Biochemist: The target is a Shewanella acetyltransferase: MQAKVYIIGSSGHAKVVIDAIEAEANYQIAGLLDDFKMVGETTLGYPVIGDLTCISSLAILTEPEPVNLFIAVGDNFNRRAIAEKINAMGQKVNYIRVLHPKASISKYTNIGYGSIVMANATLAPEVQIGSHTIINHNASVDHDSILAAFCSIAPGAVLSGNVHLGELTAIGTGSNIIEKTTVGHNSVIGAGATVTHSIDDNQLAIGCPAKAIKIRAMGEKYLK

The starting design is a 91-residue minibinder: SKLDKYNFSDKVKRIYAILQELFKNFVIDAKRTAKSKEDAERMVERAKSTMLKFFLFLAHEFRDELNKQMVEDMEEELKIIFEQLIKKYLN

This is the structural model for those sequences.
């Protein structure tokens, strides 16, 4: 019998997460949790069953095993805030890892809990992926790269070898990061950008070559 | 109550109690934070509906030990308890 998972979030990113969980077929999706939607609203046929306060009841339901959760929220700062809120509840929680069967993942790669690797993504040897990180469709992360927690690598982005990303950093659609480059925490690399020099913390960087054009506040929106 | 004739498992008892405590706390918070009594009443009625739907989800997860009649009786009792909590803590 498949173990059950509850998905936090019910928007567009949740559809992609649901699709990947179904394709991997390690867990049965038992329902969605959302603080802002009505119970009974569905995403790909899965209903919202309640808000985050429901986790305490679900944790009792699953005893002695932890309740399995996945945070399907695309915004990195918001995904971290939700994880912090859940962790403060003091329940036994397991943040599942979702690895799409069509992803190409080296056996020498480590992937943290709560992270997702989408179809056609490539993770090379000795890559380290932090917790709650999103490696989106057709993204490529080359050898020895280290991504901290709560990062997102958008579709078609390419990270060369020995790239380091700080926490909360978002790498935009189709952008390229050359080898031995560091992008700090809470930075955003714009869609299509080519990063040829390290980018500091809290920067929005765009263009080819990418240049920092704005300092970002913590929690500043970067997705539309 | 009509539930006294049933022998519920420990998990069922604990979850049933938690739902009541969560709703009580929501009613207390709504009274404290709402813009008006009318606003608080709308908030708690919405919360009541939501929590009863969540109860039905949980009841289905316990279908091996909760038959249809037991679930109907529990839902009816929970509705009464929620209305009593509204009267006690919202007014």
């Amino acid at each position: 019998m498949q173990a059950k998972v509850y998905i936090i979030g019910s928007s567009g990113h949740a559809k992609v997460v649901i699709d990947a969980i179904e394709a991997e077929a390690n867990y049965q999706i038992a329902g969605l949790l959302d603080d802002f939607k009505m119970v009974g609203e569905t995403t790909l046929g899965y209903p919202v069953i309640g808000d985050l306060t429901c986790i305490s009841s679900l944790a009792i339901l699953t005893e002695p095993e932890p309740v399995n959760l996945f945070i399907a929220v695309g915004d990195n700062f918001n995904r971290r805030a939700i994880a912090e809120k859940i962790n403060a509840m003091g329940q036994k929680v397991n943040y599942i890892r979702v690895l799409h069967p069509k992803a190409s993942i080296s056996k020498y790669t480590n992937i943290g809990y709560g992270s997702i690797v989408m179809a056609n993504a490539t993770l090379a040897p000795e890559v380290q992926i932090g917790s709650h990180t999103i490696i989106n469709h057709n993204a490529s992360v080359d050898h020895d790269s280290i991504l901290a927690a709560f990062c997102s690598i958008a579709p078609g982005a390419v990270l060369s070898g020995n790239v380091h990303l700080g926490e909360l950093t978002a790498i935009g659609t189709g952008s390229n990061i050359i080898e031995k480059t560091t992008v700090g925490h809470n930075s955003v690399i714009g869609a299509g950008a080519t990063v040829t020099h390290s980018i500091d913390d809290n920067q929005l960087a765009i263009g080819c070559p990418a240049k920092a054009i704005k300092i970002r506040a913590m929690g500043e929106k970067y997705l539309k | 109550s009509k539930l006294d004739k049933y022998n519920f498992s420990d998990k069922v008892k604990r979850i049933y109690a938690i739902l009541q405590e969560l709703f009580k706390n929501f009613v207390i918070d709504a009274k404290r934070t709402a813009k008006s009594k009318e606003d608080a009443e709308r908030m708690v009625e919405r919360a009541k509906s939501t929590m009863l739907k969540f109860f039905l989800f949980l009841a289905h997860e316990f279908r091996d030990e909760l038959n249809k009649q037991m679930v109907e009786d529990m839902e009816e009792e929970l509705k009464i308890i929620f209305e009593q909590l509204i009267k006690k803590y919202l007014n």

Where do they meet?

Structural biologist: The binder's first helix lies against target Ser57, Ile60, Leu61 and Glu63. Its second covers a largely hydrophobic patch including target Tyr6, Val39, Ile49 and Leu58. Every structure and outcome here is computed, not measured.

Biochemist: Round one gives the binder lysine in place of Phe26. Briefly, how does binding change?

Structural biologist: The edit boosts predicted binding and enters the baseline, the best design so far. Phe26, on the first helix, has no stable partner. Lysine's charged tip forms a salt bridge with target Asp51 and a hydrogen bond to target Thr53.

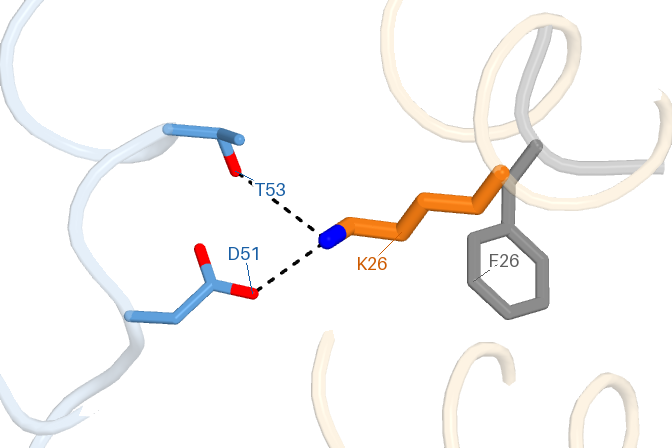
Lysine (orange) in place of Phe26 (gray), with target Asp51 and Thr53 (blue). The close-ups each come from a single predicted structure, whose polar contacts are dashed; the description keeps to bonds found in a majority of the models.

Biochemist: What happens to binding with aspartate in place of Ile18?

Structural biologist: It is expected to rise. Isoleucine only rests against target Ile60. Aspartate keeps that contact and hydrogen-bonds to target Ser56 and Ser57, including the latter's backbone, so a carboxylate seems well matched here. The baseline now carries both edits.

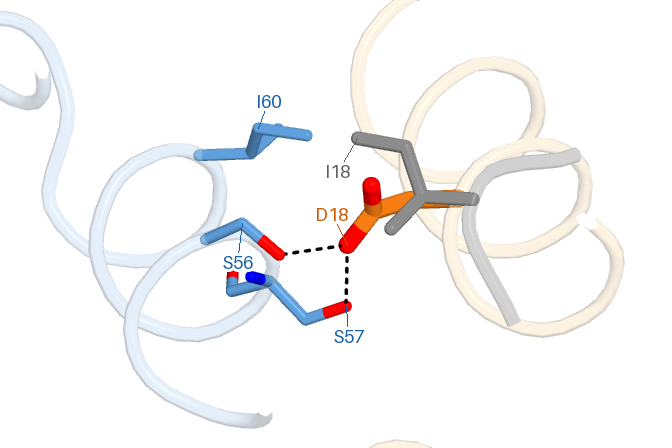
Aspartate in place of Ile18, with target Ser56, Ser57 and Ile60.

Biochemist: With phenylalanine in place of Arg14, does the binder retain less affinity than the baseline?

Structural biologist: Yes, it is predicted to retain less. Arginine lies against target Ile60 and pairs with target Glu63. Phenylalanine cannot form that salt bridge, and it merely grazes target Asn87 as the binder docks differently.

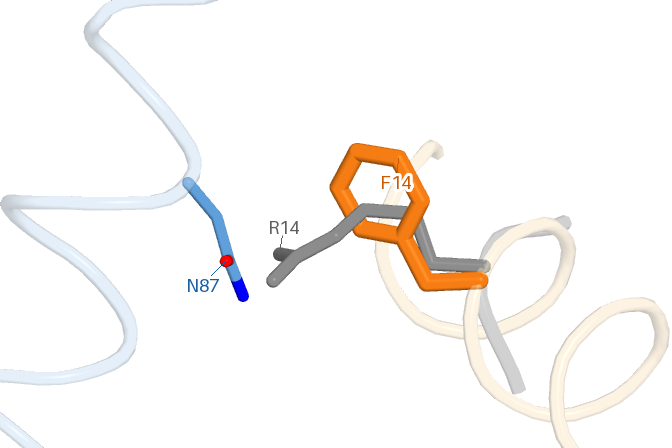
Phenylalanine in place of Arg14, superimposed, with target Asn87.

Biochemist: Is binding worse with threonine in place of Leu19, serine in place of Lys26 and isoleucine in place of Lys53?

Structural biologist: Yes, predicted binding is far worse. No reliable arrangement emerges, so the new contacts are unknown. In the baseline, Leu19 brushes target Ser57 and Lys53 meets target Val39. Serine cannot replace Lys26's salt bridge, which may contribute.

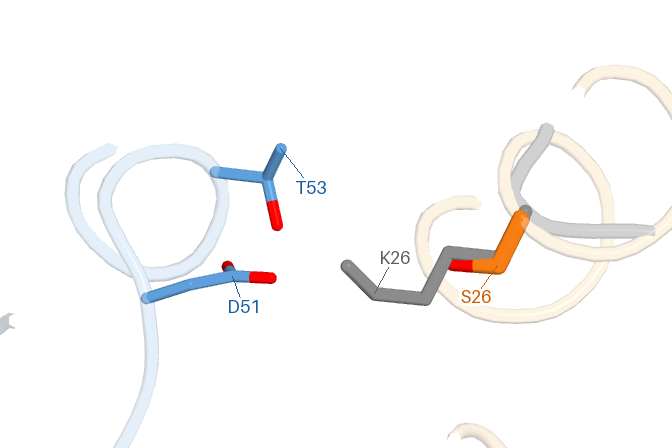
Serine in place of Lys26, superimposed, with target Asp51 and Thr53.

Biochemist: Does binding improve with histidine in place of Asp18, serine in place of Leu19 and glutamine in place of Phe57?

Structural biologist: No, modelled binding worsens. Histidine hydrogen-bonds to target Ser56 but not Ser57, and the new serine has no lasting contact. Phe57 touches target Tyr6 and Ile49, glutamine only the latter. Any of these losses could matter.

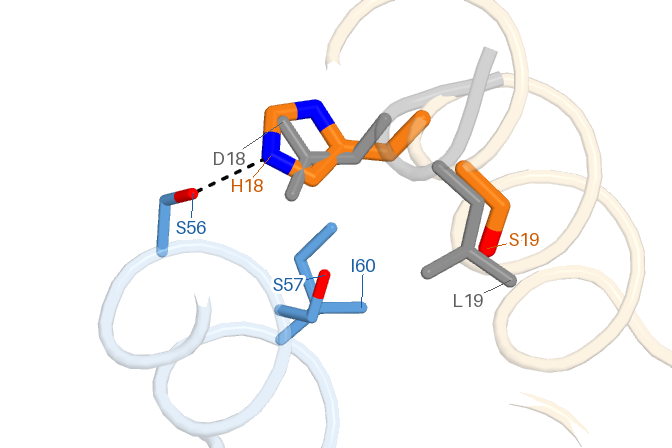
Histidine in place of Asp18 and serine in place of Leu19, with target Ser56, Ser57 and Ile60.

Biochemist: Describe the effect of histidine in place of Leu19, methionine in place of Phe54 and valine in place of Phe57.

Structural biologist: Together they sharply erode predicted binding. Phe54 nestles among target Ile49, Cys54, Ser57 and Leu58, whereas methionine reaches only target Gly50 and Cys54. Valine loses target Tyr6, while histidine, like leucine, skims target Ser57. Removing both rings probably leaves the hydrophobic patch poorly covered.

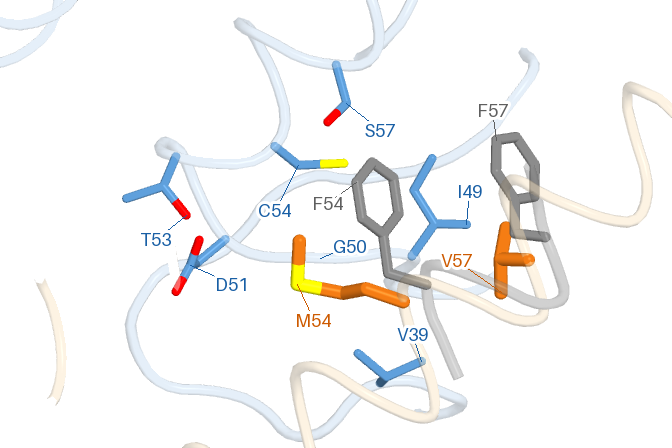
Methionine in place of Phe54 and valine in place of Phe57, with target Ile49, Gly50 and Cys54.

Biochemist: What happens with leucine in place of Ile15?

Structural biologist: Computed binding drops steeply. Isoleucine contacts target Ile60 and Leu61; leucine trades the latter for target Ser57, and binder Lys11 stops leaning on target Glu63. Branching may matter, though these small shifts hardly explain so large a drop.

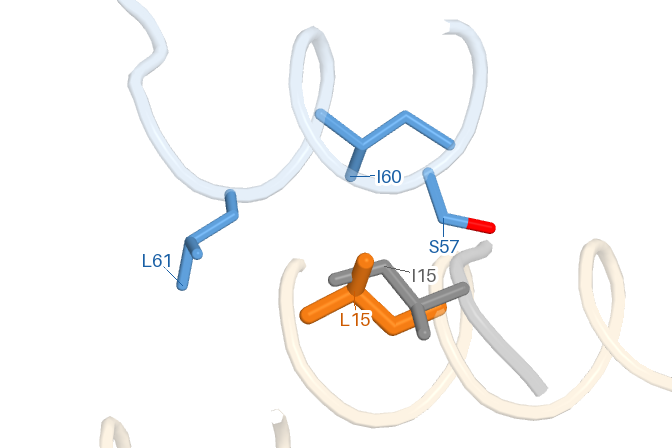
Leucine in place of Ile15, with target Ser57, Ile60 and Leu61.

Biochemist: Is less affinity retained with methionine in place of Arg14, tyrosine in place of Asp18 and tryptophan in place of Arg46?

Structural biologist: Yes, far less is predicted. Methionine loses the salt bridge, and tyrosine touches target Ser56 without aspartate's hydrogen bonds. Tryptophan lies against target Lys37 and Met38 but lacks Arg46's hydrogen bond to the backbone of target Phe36. Bulk apparently cannot replace this set of polar links.

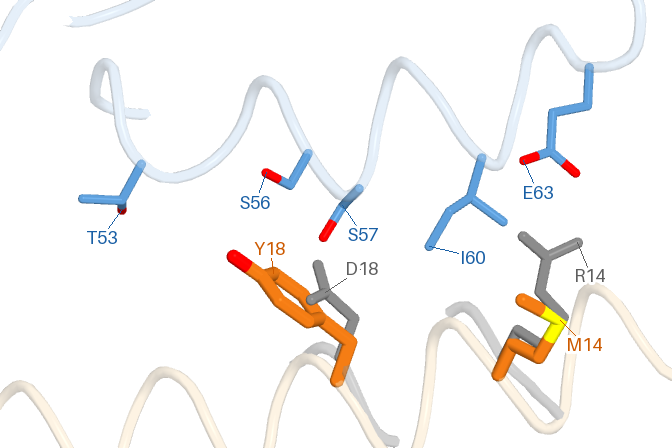
Tyrosine in place of Asp18 and methionine in place of Arg14, with target Ser56, Ser57 and Glu63.

Biochemist: Is the binder worse with glutamate in place of Arg14, histidine in place of Leu19 and valine in place of Phe62?

Structural biologist: Yes, much worse in the predictions. The binder shifts, glutamate only brushes target Tyr113, and neither histidine nor valine holds a contact. Repulsion from target Glu63 could contribute, as could losing Phe62's contact with target Leu61.

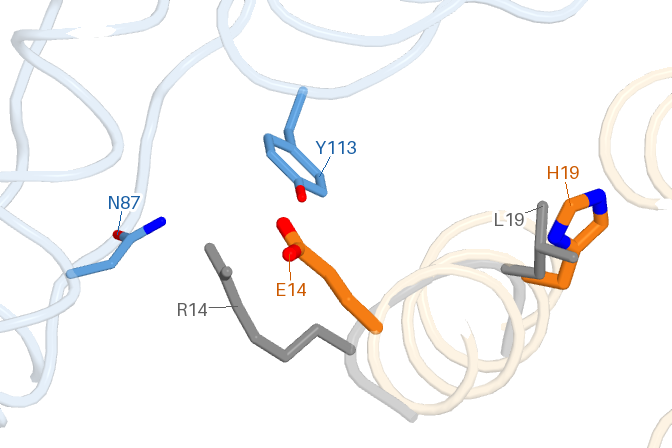
Glutamate in place of Arg14 and histidine in place of Leu19, superimposed, with target Asn87 and Tyr113.

Biochemist: The next round combines histidine in place of Leu19, methionine in place of Glu61 and valine in place of Phe62. Does that improve binding?

Structural biologist: No, it weakens predicted binding. Methionine still touches target Lys4 and Leu61 but cannot make glutamate's salt bridge to that lysine. Valine scarcely reaches target Leu61, and histidine stays marginal. Lost charge pairing and thinner packing are both plausible causes.

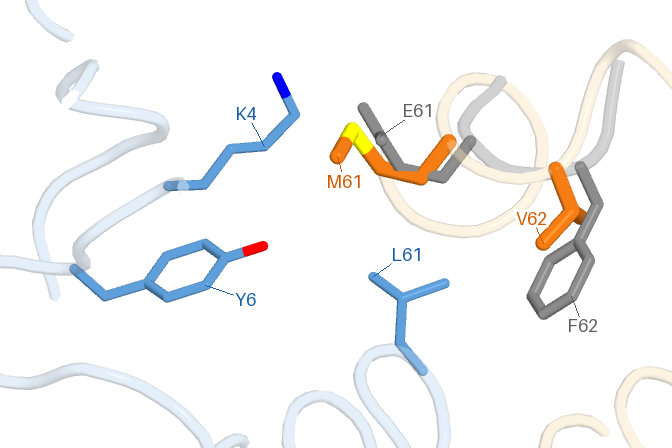
Methionine in place of Glu61 and valine in place of Phe62, with target Lys4, Tyr6 and Leu61.

Biochemist: How does binding change with tyrosine in place of Lys11, phenylalanine in place of Asp18 and tyrosine in place of Phe62?

Structural biologist: Modelled binding erodes severely. The hydrogen bonds of Lys11 and Asp18 are presumably disrupted, but with no trustworthy placement of the binder, contacts cannot settle the cause.

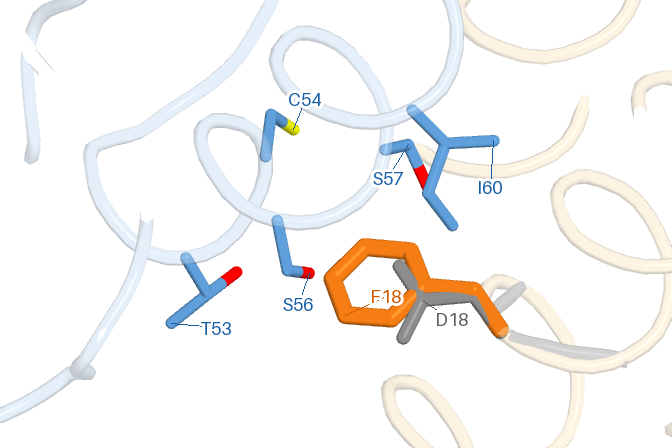
Phenylalanine in place of Asp18, superimposed, with target Ser56, Ser57 and Ile60.

Biochemist: What happens with just tyrosine in place of Lys11?

Structural biologist: Binding is expected to fall. Lysine hydrogen-bonds to the backbone of target Leu61 and Glu63, where a helix ends. Tyrosine instead bonds to target Glu167 in a different docking arrangement, suggesting that lysine helps position the binder.

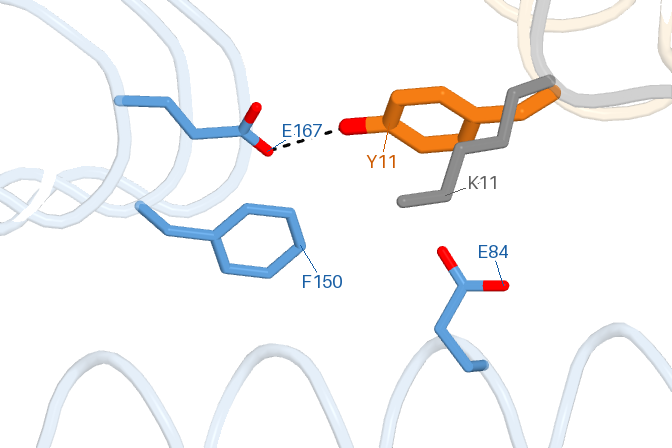
Tyrosine in place of Lys11, superimposed, with target Glu84, Phe150 and Glu167.

Biochemist: Does isoleucine in place of Arg46 leave less affinity?

Structural biologist: No, predicted affinity is about the same. Both residues touch target Met38, and the lost hydrogen bond to target Phe36 seems dispensable. The baseline keeps arginine.

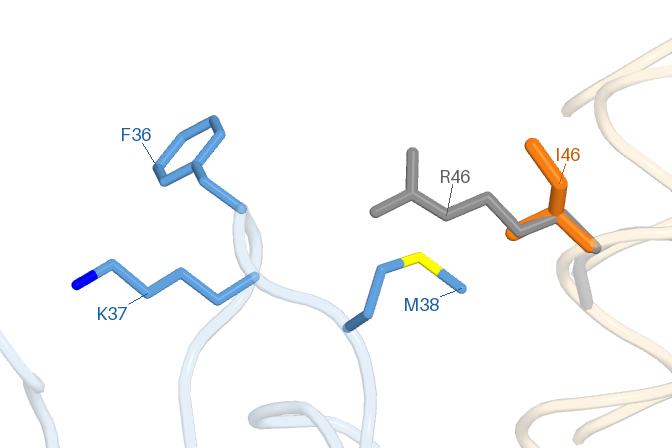
Isoleucine in place of Arg46, with target Phe36, Lys37 and Met38.

Biochemist: Is binding worse with asparagine in place of Lys26, valine in place of Arg46 and leucine in place of Phe54?

Structural biologist: Yes, computed binding is far worse. There is no dependable complex to inspect. Since position 46 tolerates isoleucine, I suspect the missing Lys26 charge or Phe54 ring, but this round isolates neither.

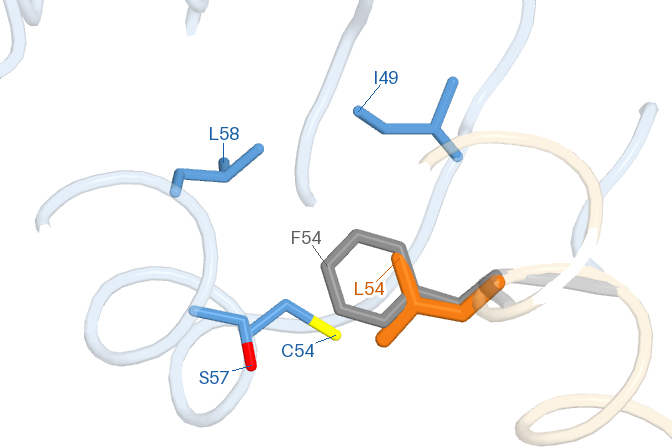
Leucine in place of Phe54, superimposed, with target Ile49, Cys54, Ser57 and Leu58.

Biochemist: Does histidine in place of Ile15 improve binding?

Structural biologist: No, predicted binding declines. The binder sits differently, with histidine just skimming target Glu167. A polar ring probably suits target Ile60 and Leu61 less well than isoleucine does.

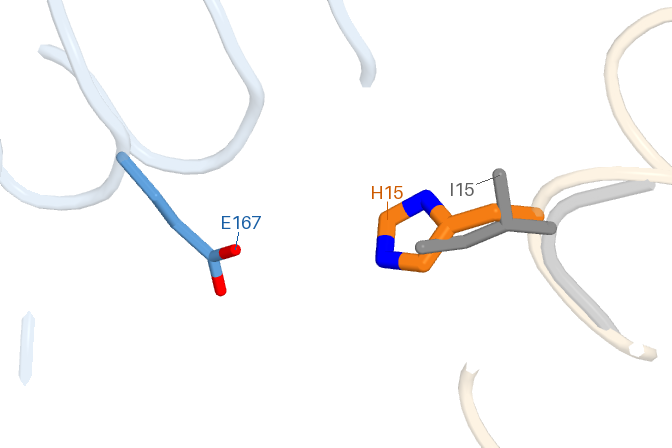
Histidine in place of Ile15, superimposed, with target Glu167.

Biochemist: Describe the effect of glycine in place of Thr50, tyrosine in place of Lys53 and leucine in place of Phe62.

Structural biologist: They boost predicted binding, and all three join the baseline. Lysine touches only target Val39, while tyrosine spreads across target Val39, Gly40 and Ile49. Glycine largely gives up threonine's contact with target Val39, and leucine preserves the packing against target Leu61. Tyrosine's broad ring may explain the gain, but no edit is tested alone.

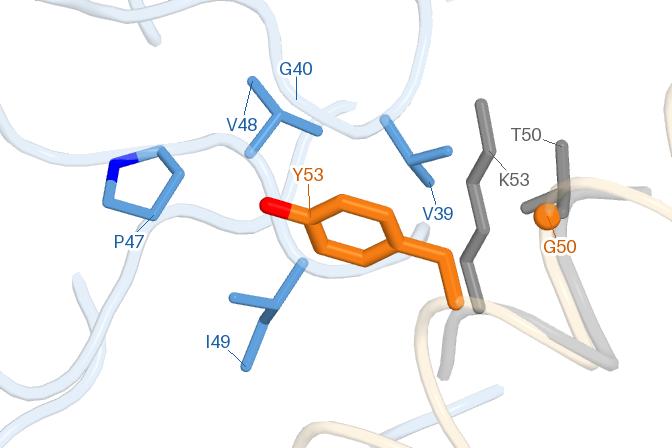
Tyrosine in place of Lys53 and glycine in place of Thr50, with target Val39, Gly40 and Ile49.

Biochemist: Which design is best overall?

Structural biologist: The one carrying Asp18, Lys26, Gly50, Tyr53 and Leu62, predicted to bind far better than the start through a confidently modelled interface: SKLDKYNFSDKVKRIYADLQELFKNKVIDAKRTAKSKEDAERMVERAKSGMLYFFLFLAHELRDELNKQMVEDMEEELKIIFEQLIKKYLN

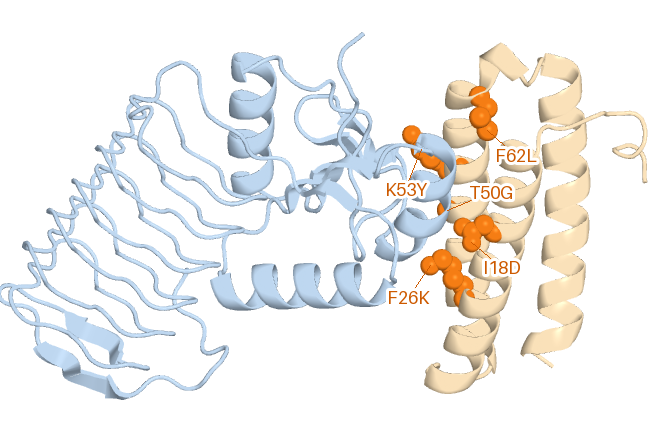
The final complex, with the target pale blue, the binder pale orange and side chains that differ from the start as orange spheres.

Biochemist: So what does this target want from a binder?

Structural biologist: On the first helix, the predictions favor isoleucine at 15 against target Ile60 and Leu61, flanked by charged side chains: Lys11 for the target backbone, Arg14 for target Glu63, Asp18 for target Ser56 and Ser57, and Lys26 for target Asp51.

On the second, where the evidence comes mostly from combined edits, they favor aromatic rings at 53, 54 and 57 around target Ile49, glutamate at 61 for target Lys4, and leucine or phenylalanine at 62 for target Leu61. Position 46 accepts arginine or isoleucine. They argue against removing the salt bridges, putting rings at 11, 14 or 18, shrinking Phe54 and Phe57, or assuming that leucine can stand in for Ile15.